A tryptophan set among the glutamates, lysines and arginines of a largely helical surface was the most distinctive residue of this site on MJ0769, an uncharacterized protein from Methanocaldococcus jannaschii.

Target sequence: MIEIKISKIPRWDEINKIVKLREKDLVLLKLPKSVYEHPKMAYKLEYLKKKGIFIEVENAKRGRKRKVDDETVKKIHELIIEGYSVREIGNILGIGKSTVWDYAKDCIKELKLERFKKLVWEYREYLINKGKYSPSLQVLFLELEATVDYDLEKAKKILEDIIKHVKEF

The starting binder was a nanobody (VHH): EVQLVESGGGVVQPGGSLRLSCAASGFRFHIKAMSWVRQAPGKGPEWVSSINWNGNRKMYADSVKGRFTISRDNSKNTLYLQMNSLRPEDTALYYCAKDTMGFGSFDRSSQGTLVTVSS

Structure prediction before any mutation:
């Protein structure tokens, strides 16, 4: 395999030289994330891929330090599911609230979904411990479970129906 | 891609012990409920145990209560099942799965590990 590394957007004559090397062997083109994502590179990348050139994107590596480690990011997620505010999490972990949000925002829908699931689980345990977990409620909880991963609003309505059912009995 | 890889199965005498492991990747393991499921030859899948995301809530099928212990290590993305006092009826293919709510429902995406309990 021929490996080629570039640091800037290549000219079309350079692209054609790279494509010609494919006649001899498999070709792997390594490039920075900044080049890969550049608008002027988009059409050149499409052409290279059509010609059978493998593309490997090299991230900026350490050009910008990560502010928190992976275990701290996991802890941020866990604390959001427990119901702590971004400010509270920042105080607990000794980091800025904007940093907490930066590592939660991309998955905030998933975290809110898991918090809803946690609250539903706790309510079910409450009903079991009170002797109120009837077969008809069990059916409603199964319906909620079948719905929650793809329609959270419908799952919330099913929970409302469960609460109304419990209040009537 | 979601990947679940089980290990620790084998052949054991009645009354013996095994510890199963499940290595997880391709999803945020540390925020998901997980389950162990088993399937005996010629039978449908049977839910065994579930654990919530932080491990503070655990559930067991009546057939395994007091003998099996579910646990997890979120730093290693790994789920465990400690099986003690094994019986011939525990013979099955054991696999782990994501559990939607921790109620024992699951999506199978793995091959499992075989546990055989025989004299």
């Amino acid at each position: 395999m021929i490996e080629i590394k570039i640091s800037k957007i290549p000219r079309w004559d350079e692209i054609n030289k790279i494509v010609k090397l494919r006649e001899k062997d498999l070709v792997l083109l390594k490039l920075p994330k900044s080049v890969y994502e550049h608008p002027k590179m988009a059409y050149k990348l499409e052409y290279l891929k059509k010609k059978g050139i493998f593309i490997e994107v090299e991230n900026a590596k350490r050009g910008r330090k990560r502010k928190v480690d992976d275990e701290t990011v996991k802890k941020i997620h866990e604390l959001i599911i427990e119901g702590y505010s971004v400010r509270e999490i920042g105080n607990i972990l000794g980091i800025g609230k904007s940093t907490v949000w930066d590592y939660a925002k991309d998955c905030i829908k998933e975290l809110k979904l898991e918090r809803f699931k946690k609250l539903v689980w706790e309510y079910r345990e409450y009903l079991i411990n009170k002797g109120k977990y009837s077969p008809s409620l069990q059916v409603l909880f199964l319906e909620l479970e079948a719905t929650v991963d793809y329609d959270l609003e419908k799952a919330k309505k099913i929970l409302e129906d469960i609460i109304k059912h419990v209040k009537e009995f | 891609e979601v990947q679940l890889v089980e290990s620790g199965g084998g052949v054991v005498q009645p009354g013996g012990s095994l510890r199963l492991s499940c290595a997880a990747s391709g999803f945020r393991f540390h925020i998901k409920a997980m389950s162990w499921v088993r399937q005996a030859p010629g039978k449908g899948p049977e839910w065994v145990s579930s654990i919530n995301w932080n491990g503070n809530r655990k559930m067991y099928a009546d057939s395994v209560k007091g003998r099996f212990t579910i646990s997890r290590d979120n730093s290693k993305n790994t789920l465990y099942l400690q099986m003690n006092s094994l019986r011939p009826e525990d013979t099955a293919l054991y696999y782990c799965a994501k559990d939607t709510m921790g109620f024992g429902s699951f999506d199978r995406s793995s091959q499992g590990t075989l546990v055989t309990v025989s004299s």

All structures here, and every gain, loss or lack of change in binding, were computational estimates rather than measurements. Each candidate was made from, and compared with, the best design so far, called the reference. Numbering runs sequentially along each chain and follows no antibody scheme.

## Candidate 1: Ile31 to Ala

Introducing Ile31 to Ala into the binder greatly decreased its predicted affinity. In the first binding loop, CDR1, Ile31 had nestled against the target's Ile81, Glu110, Leu111 and Glu114. With alanine, the binder could not be placed reliably, suggesting that a methyl group was too small to fill this partly hydrophobic patch. Ile31 stayed.

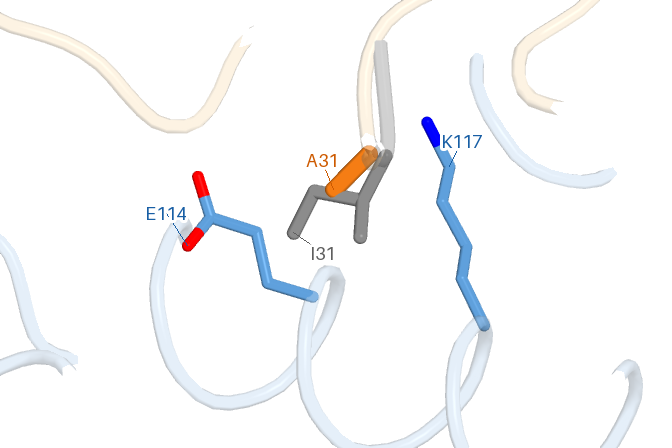
Ile31 to Ala near target Glu114 and Lys117, with the old binder overlaid on the new pose, the old side chain gray, the new one orange and target residues blue. Dashes in these pictures mark polar contacts in a single prediction; the text counts only contacts that most of the models share.

## Candidate 2: Met101 to Leu, Phe103 to Met

With Met101 to Leu and Phe103 to Met, both in CDR3, predicted affinity went up. Leu101 kept the contacts with target Lys117, Val120 and Glu145 and exchanged Val148 for Leu144. Met103 still lay against target Arg124 and Glu145, but left Trp121 for the hydrophobic Phe141 and Leu142.

Elsewhere, binder Ala33 and Asn52 met Trp121, and Arg57 gained a salt bridge to target Glu125, while binder Thr100 and Ser105 lost hydrogen bonds. A better nonpolar fit may have outweighed those losses, though neither mutation could be credited alone. This candidate became the reference.

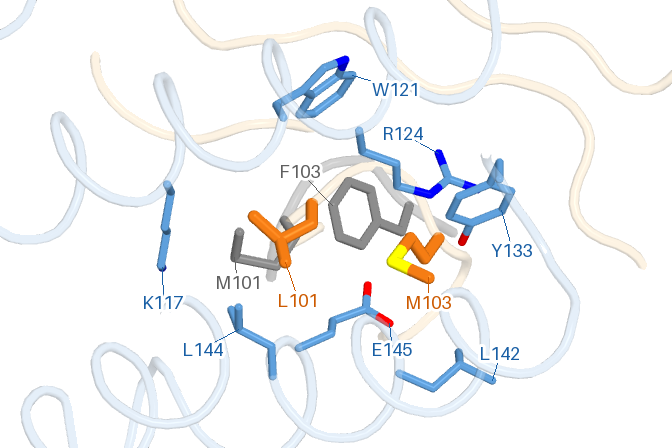
Met101 to Leu and Phe103 to Met among target Lys117, Trp121, Arg124, Leu142, Leu144 and Glu145.

## Candidate 3: Thr100 to Asn

The computed binding verdict on Thr100 to Asn was roughly steady. Asparagine kept threonine's packing against target Lys117 and Glu145, and added hydrogen bonds to Lys117, Asp149 and the Glu145 backbone. Those bonds may only have repaid the cost of taking polar groups out of water. The reference kept Thr100.

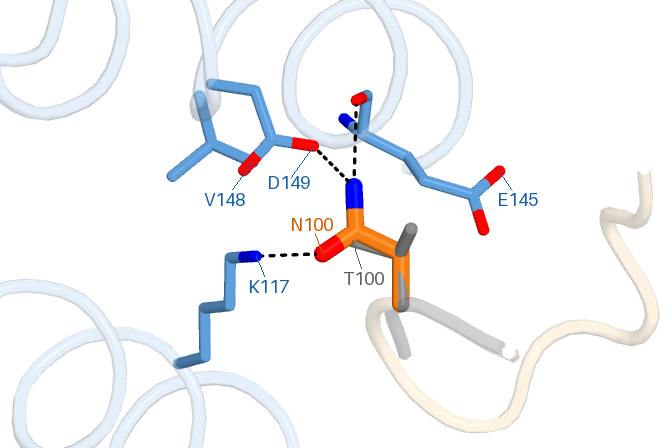
Thr100 to Asn beside target Lys117, Glu145, Val148 and Asp149.

## Candidate 4: Met103 to Asp

Computed against the reference, Met103 to Asp was strongly negative for binding. Methionine had rested on target Arg124, Phe141, Leu142 and Glu145, whereas the aspartate variant had no dependable binding mode. A short carboxylate probably suited neither the hydrophobic residues nor the nearby glutamate. The mutation was dropped.

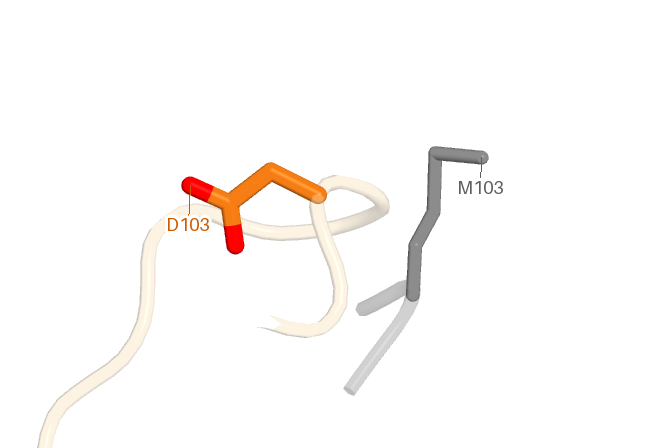
Met103 to Asp, with the old binder overlaid on the new pose and no target residue near enough to draw.

## Candidate 5: Arg28 to Tyr

Arg28 to Tyr lowered the binder's predicted affinity. This CDR1 arginine had touched target Cys107 and formed a salt bridge with Glu110. Tyrosine packed against both and reached His77, but could not pair charges, and binder Arg57 also lost its packing on target Trp121. The salt bridge seemed worth more than the ring's added surface, and Arg28 remained.

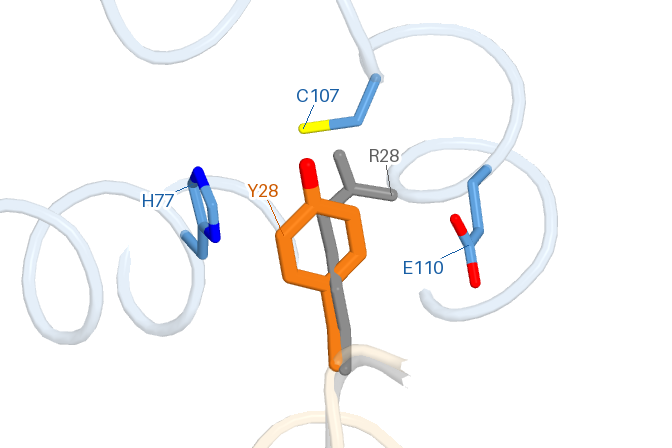
Arg28 to Tyr with target His77, Cys107 and Glu110.

## Candidate 6: Asn54 to Tyr

Introducing Asn54 to Tyr into CDR2 slightly decreased predicted affinity. Asparagine had only grazed target Glu82, while tyrosine lay against it and made a hydrogen bond. Binder His30 gained packing on target His77, and binder Arg57 lost its packing on Trp121. These contacts did not clearly explain the small decline. Asn54 was retained.

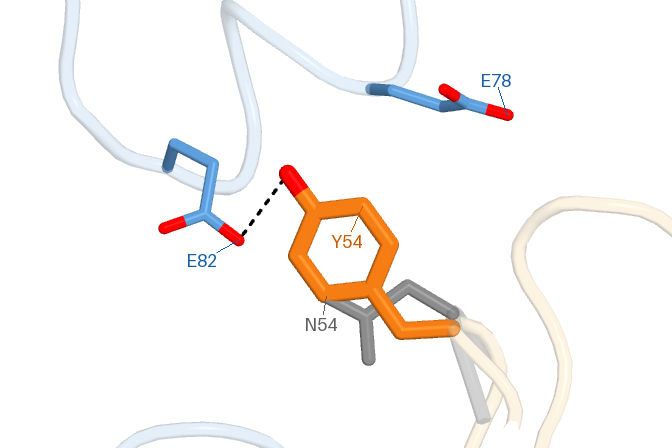
Asn54 to Tyr near target Glu78 and Glu82.

## Candidate 7: Leu101 to Asp

With Leu101 to Asp, predicted affinity went sharply down. Leucine had sat among target Lys117, Val120, Leu144 and Glu145, and its replacement left the complex too uncertain to assign contacts. Burying a negative charge against valine and leucine, next to a glutamate, was the likely problem. Leu101 stayed.

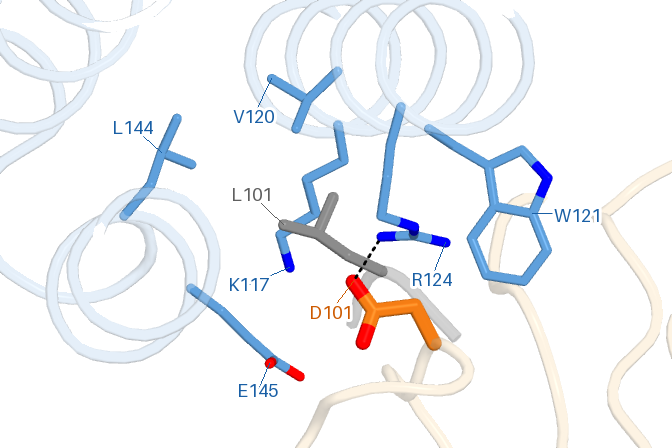
Leu101 to Asp with target Lys117, Val120, Trp121, Arg124, Leu144 and Glu145.

## Candidate 8: His30 to Lys

The verdict on His30 to Lys was that modelled binding worsened greatly. In CDR1, histidine had leaned on target Lys74 and hydrogen-bonded to His77. No trustworthy arrangement emerged with lysine, perhaps because it removed a flat ring and brought a positive charge toward Lys74. The reference was unchanged.

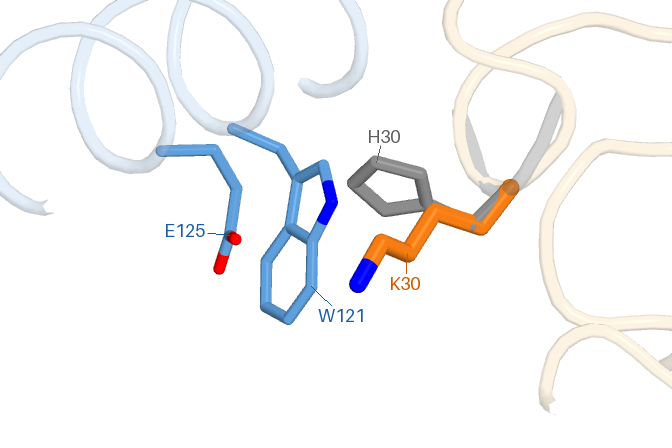
His30 to Lys, with the old binder overlaid on the new pose and target Trp121 and Glu125 drawn.

## Candidate 9: Arg57 to Ser

Computed against the reference, Arg57 to Ser was positive for binding. The CDR2 arginine had packed against target Trp121 and formed salt bridges with Glu122 and Glu125. Serine gave up that charge pairing, but stayed against Trp121 and hydrogen-bonded to both it and Glu125. Binder Met59 also reached Glu125.

A small polar residue may have fitted beside the tryptophan more easily than a long, flexible one, and exposed salt bridges often contribute little. Ser57 was carried into the new reference.

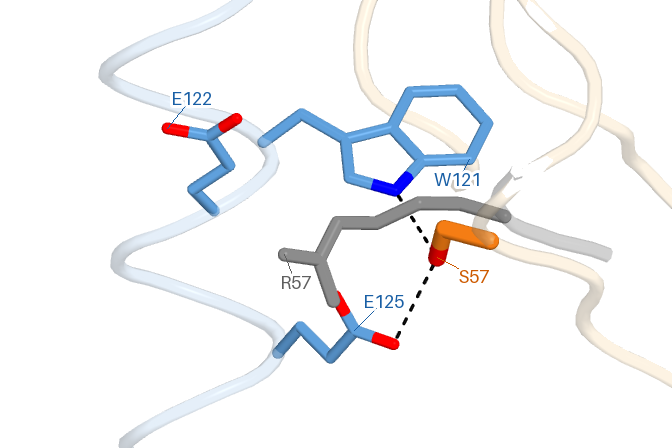
Arg57 to Ser beside target Trp121, Glu122 and Glu125.

## Candidate 10: His30 to Tyr

His30 to Tyr raised predicted affinity slightly. Like histidine, tyrosine rested on target Lys74 and His77 and hydrogen-bonded to His77. Meanwhile, binder Asn74 and Asn77 lost their hydrogen bonds to target Lys74, and binder Met103 moved off Glu145. The contacts did not account for the gain, although the contrast with lysine suggested a preference for a ring with a polar group. This candidate became the reference.

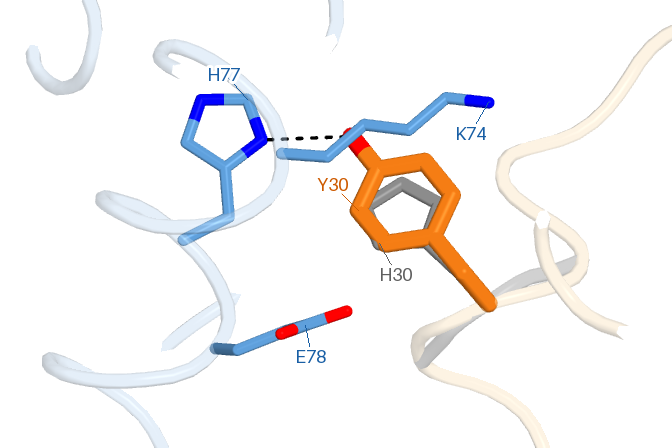
His30 to Tyr near target Lys74, His77 and Glu78, with the old binder overlaid on the new pose.

## Candidate 11: Met103 to Leu

Introducing Met103 to Leu slightly decreased the binder's expected affinity. Leucine preserved the contacts with target Arg124, Phe141 and Leu142 and added Glu145. Nearby, binder Leu101 gained contact with target Lys117 but lost a backbone hydrogen bond to Arg124. The branched side chain may have nudged the loop where the more pliable methionine did not. Met103 was kept.

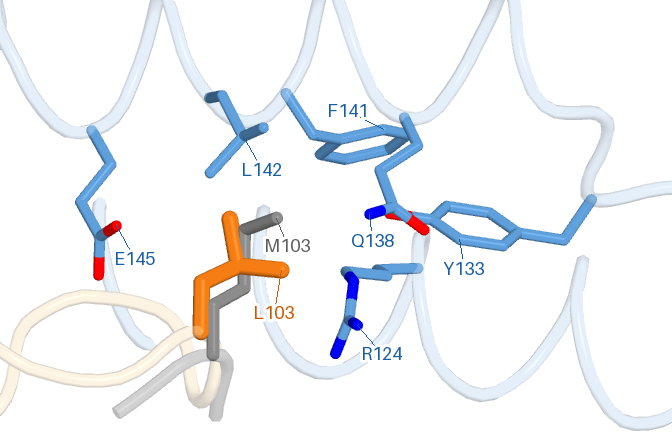
Met103 to Leu among target Arg124, Tyr133, Gln138, Phe141, Leu142 and Glu145.

## Candidate 12: Ile51 to Lys, Thr100 to Glu

With Ile51 to Lys and Thr100 to Glu together, predicted affinity fell steeply. Binder position 51 only brushed target Trp121, before and after. Glu100 kept threonine's packing, reached target Val148 and formed a salt bridge with Lys117, but also approached the acidic Glu114 and Asp149. Binder Trp53 lost target Glu78 and Glu82, and binder Met59 lost Trp121.

Repulsion at position 100 or a lysine unsettling CDR2 could each have been responsible, and their effects could not be separated. Neither mutation was kept.

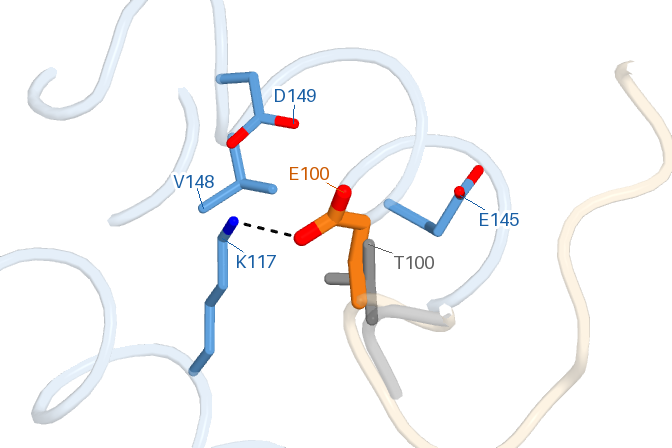
Thr100 to Glu with target Lys117, Glu145, Val148 and Asp149.

## Candidate 13: Trp53 to Val, Leu101 to Phe

The verdict on Trp53 to Val with Leu101 to Phe was that predicted binding held about steady. Trp53 had covered target Glu78, Ile81, Glu82 and Lys118, whereas valine scarcely reached Ile81 and Lys118. Phe101 retained leucine's contacts and added target Lys117, Leu144 and Val148. A gain in CDR3 may have offset a loss in CDR2, but neither mutation was tested alone. The reference stood.

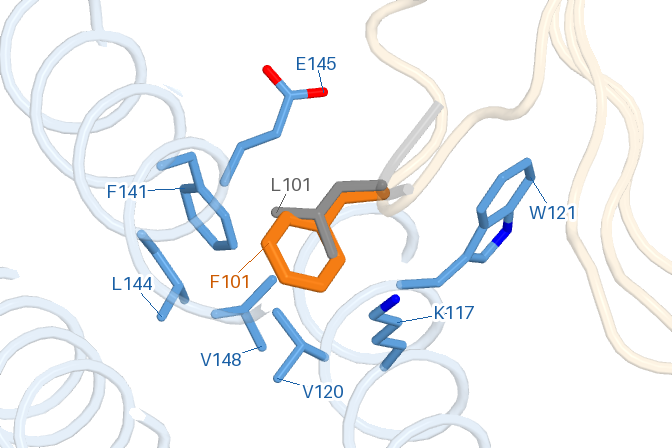
Leu101 to Phe among target Lys117, Val120, Trp121, Phe141, Leu144, Glu145 and Val148.

## Candidate 14: Asp99 to Tyr

Computed against the reference, Asp99 to Tyr was strongly negative for binding. At the start of CDR3, aspartate had sat close to the like-charged target Glu145. Tyrosine packed against Trp121 and Glu145 and hydrogen-bonded to Arg124 and Glu145, but the binder shifted, its Met59 leaving target Glu125 and its Thr100 leaving Lys117. The bulky ring probably made its contacts at the expense of the wider fit. Asp99 stayed.

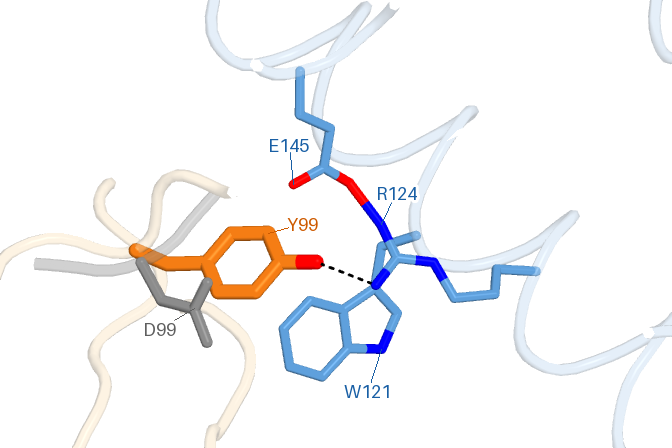
Asp99 to Tyr beside target Trp121, Arg124 and Glu145.

## The final design

The best design was candidate 10, which carried His30 to Tyr, Arg57 to Ser, Met101 to Leu and Phe103 to Met. It was predicted to bind far better than the starting nanobody, and its interface was modelled with confidence.

Final sequence: EVQLVESGGGVVQPGGSLRLSCAASGFRFYIKAMSWVRQAPGKGPEWVSSINWNGNSKMYADSVKGRFTISRDNSKNTLYLQMNSLRPEDTALYYCAKDTLGMGSFDRSSQGTLVTVSS

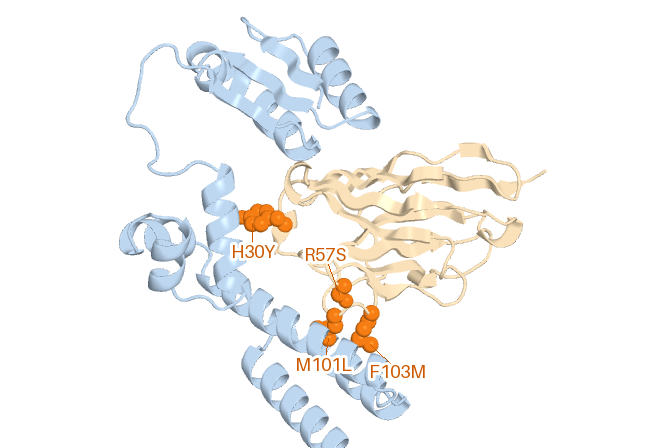
The whole final complex, with the target pale blue, the binder pale orange and side chains that differ from the start as orange spheres.

## What the predictions favored

The predictions favored nonpolar side chains on the target's hydrophobic patches: binder Ile31 against Ile81 and Leu111, binder Leu101 against Val120, and binder Met103 against Phe141 and Leu142. Leucine was nearly as good at 103, while phenylalanine was tolerated at 101 in the one combination tried.

Around these anchors, they favored binder Arg28 paired with target Glu110, a hydrogen-bonding ring at 30 beside target Lys74 and His77, and a small polar residue at 57. In the final model, Ser57 joined binder Ala33, Asn52 and Met59 around target Trp121. Binder Lys32 paired with target Glu110 and Glu114, and binder Trp53 covered Ile81, though the contribution of neither was isolated.

The predictions argued against alanine at binder position 31, aspartate at 101 or 103, lysine at 30, a bulky ring at 99, and Lys51 combined with Glu100. Added hydrogen bonds at 54, 99 and 100 brought no predicted benefit, so new contacts appeared to matter less than preserving the fit of the hydrophobic anchors.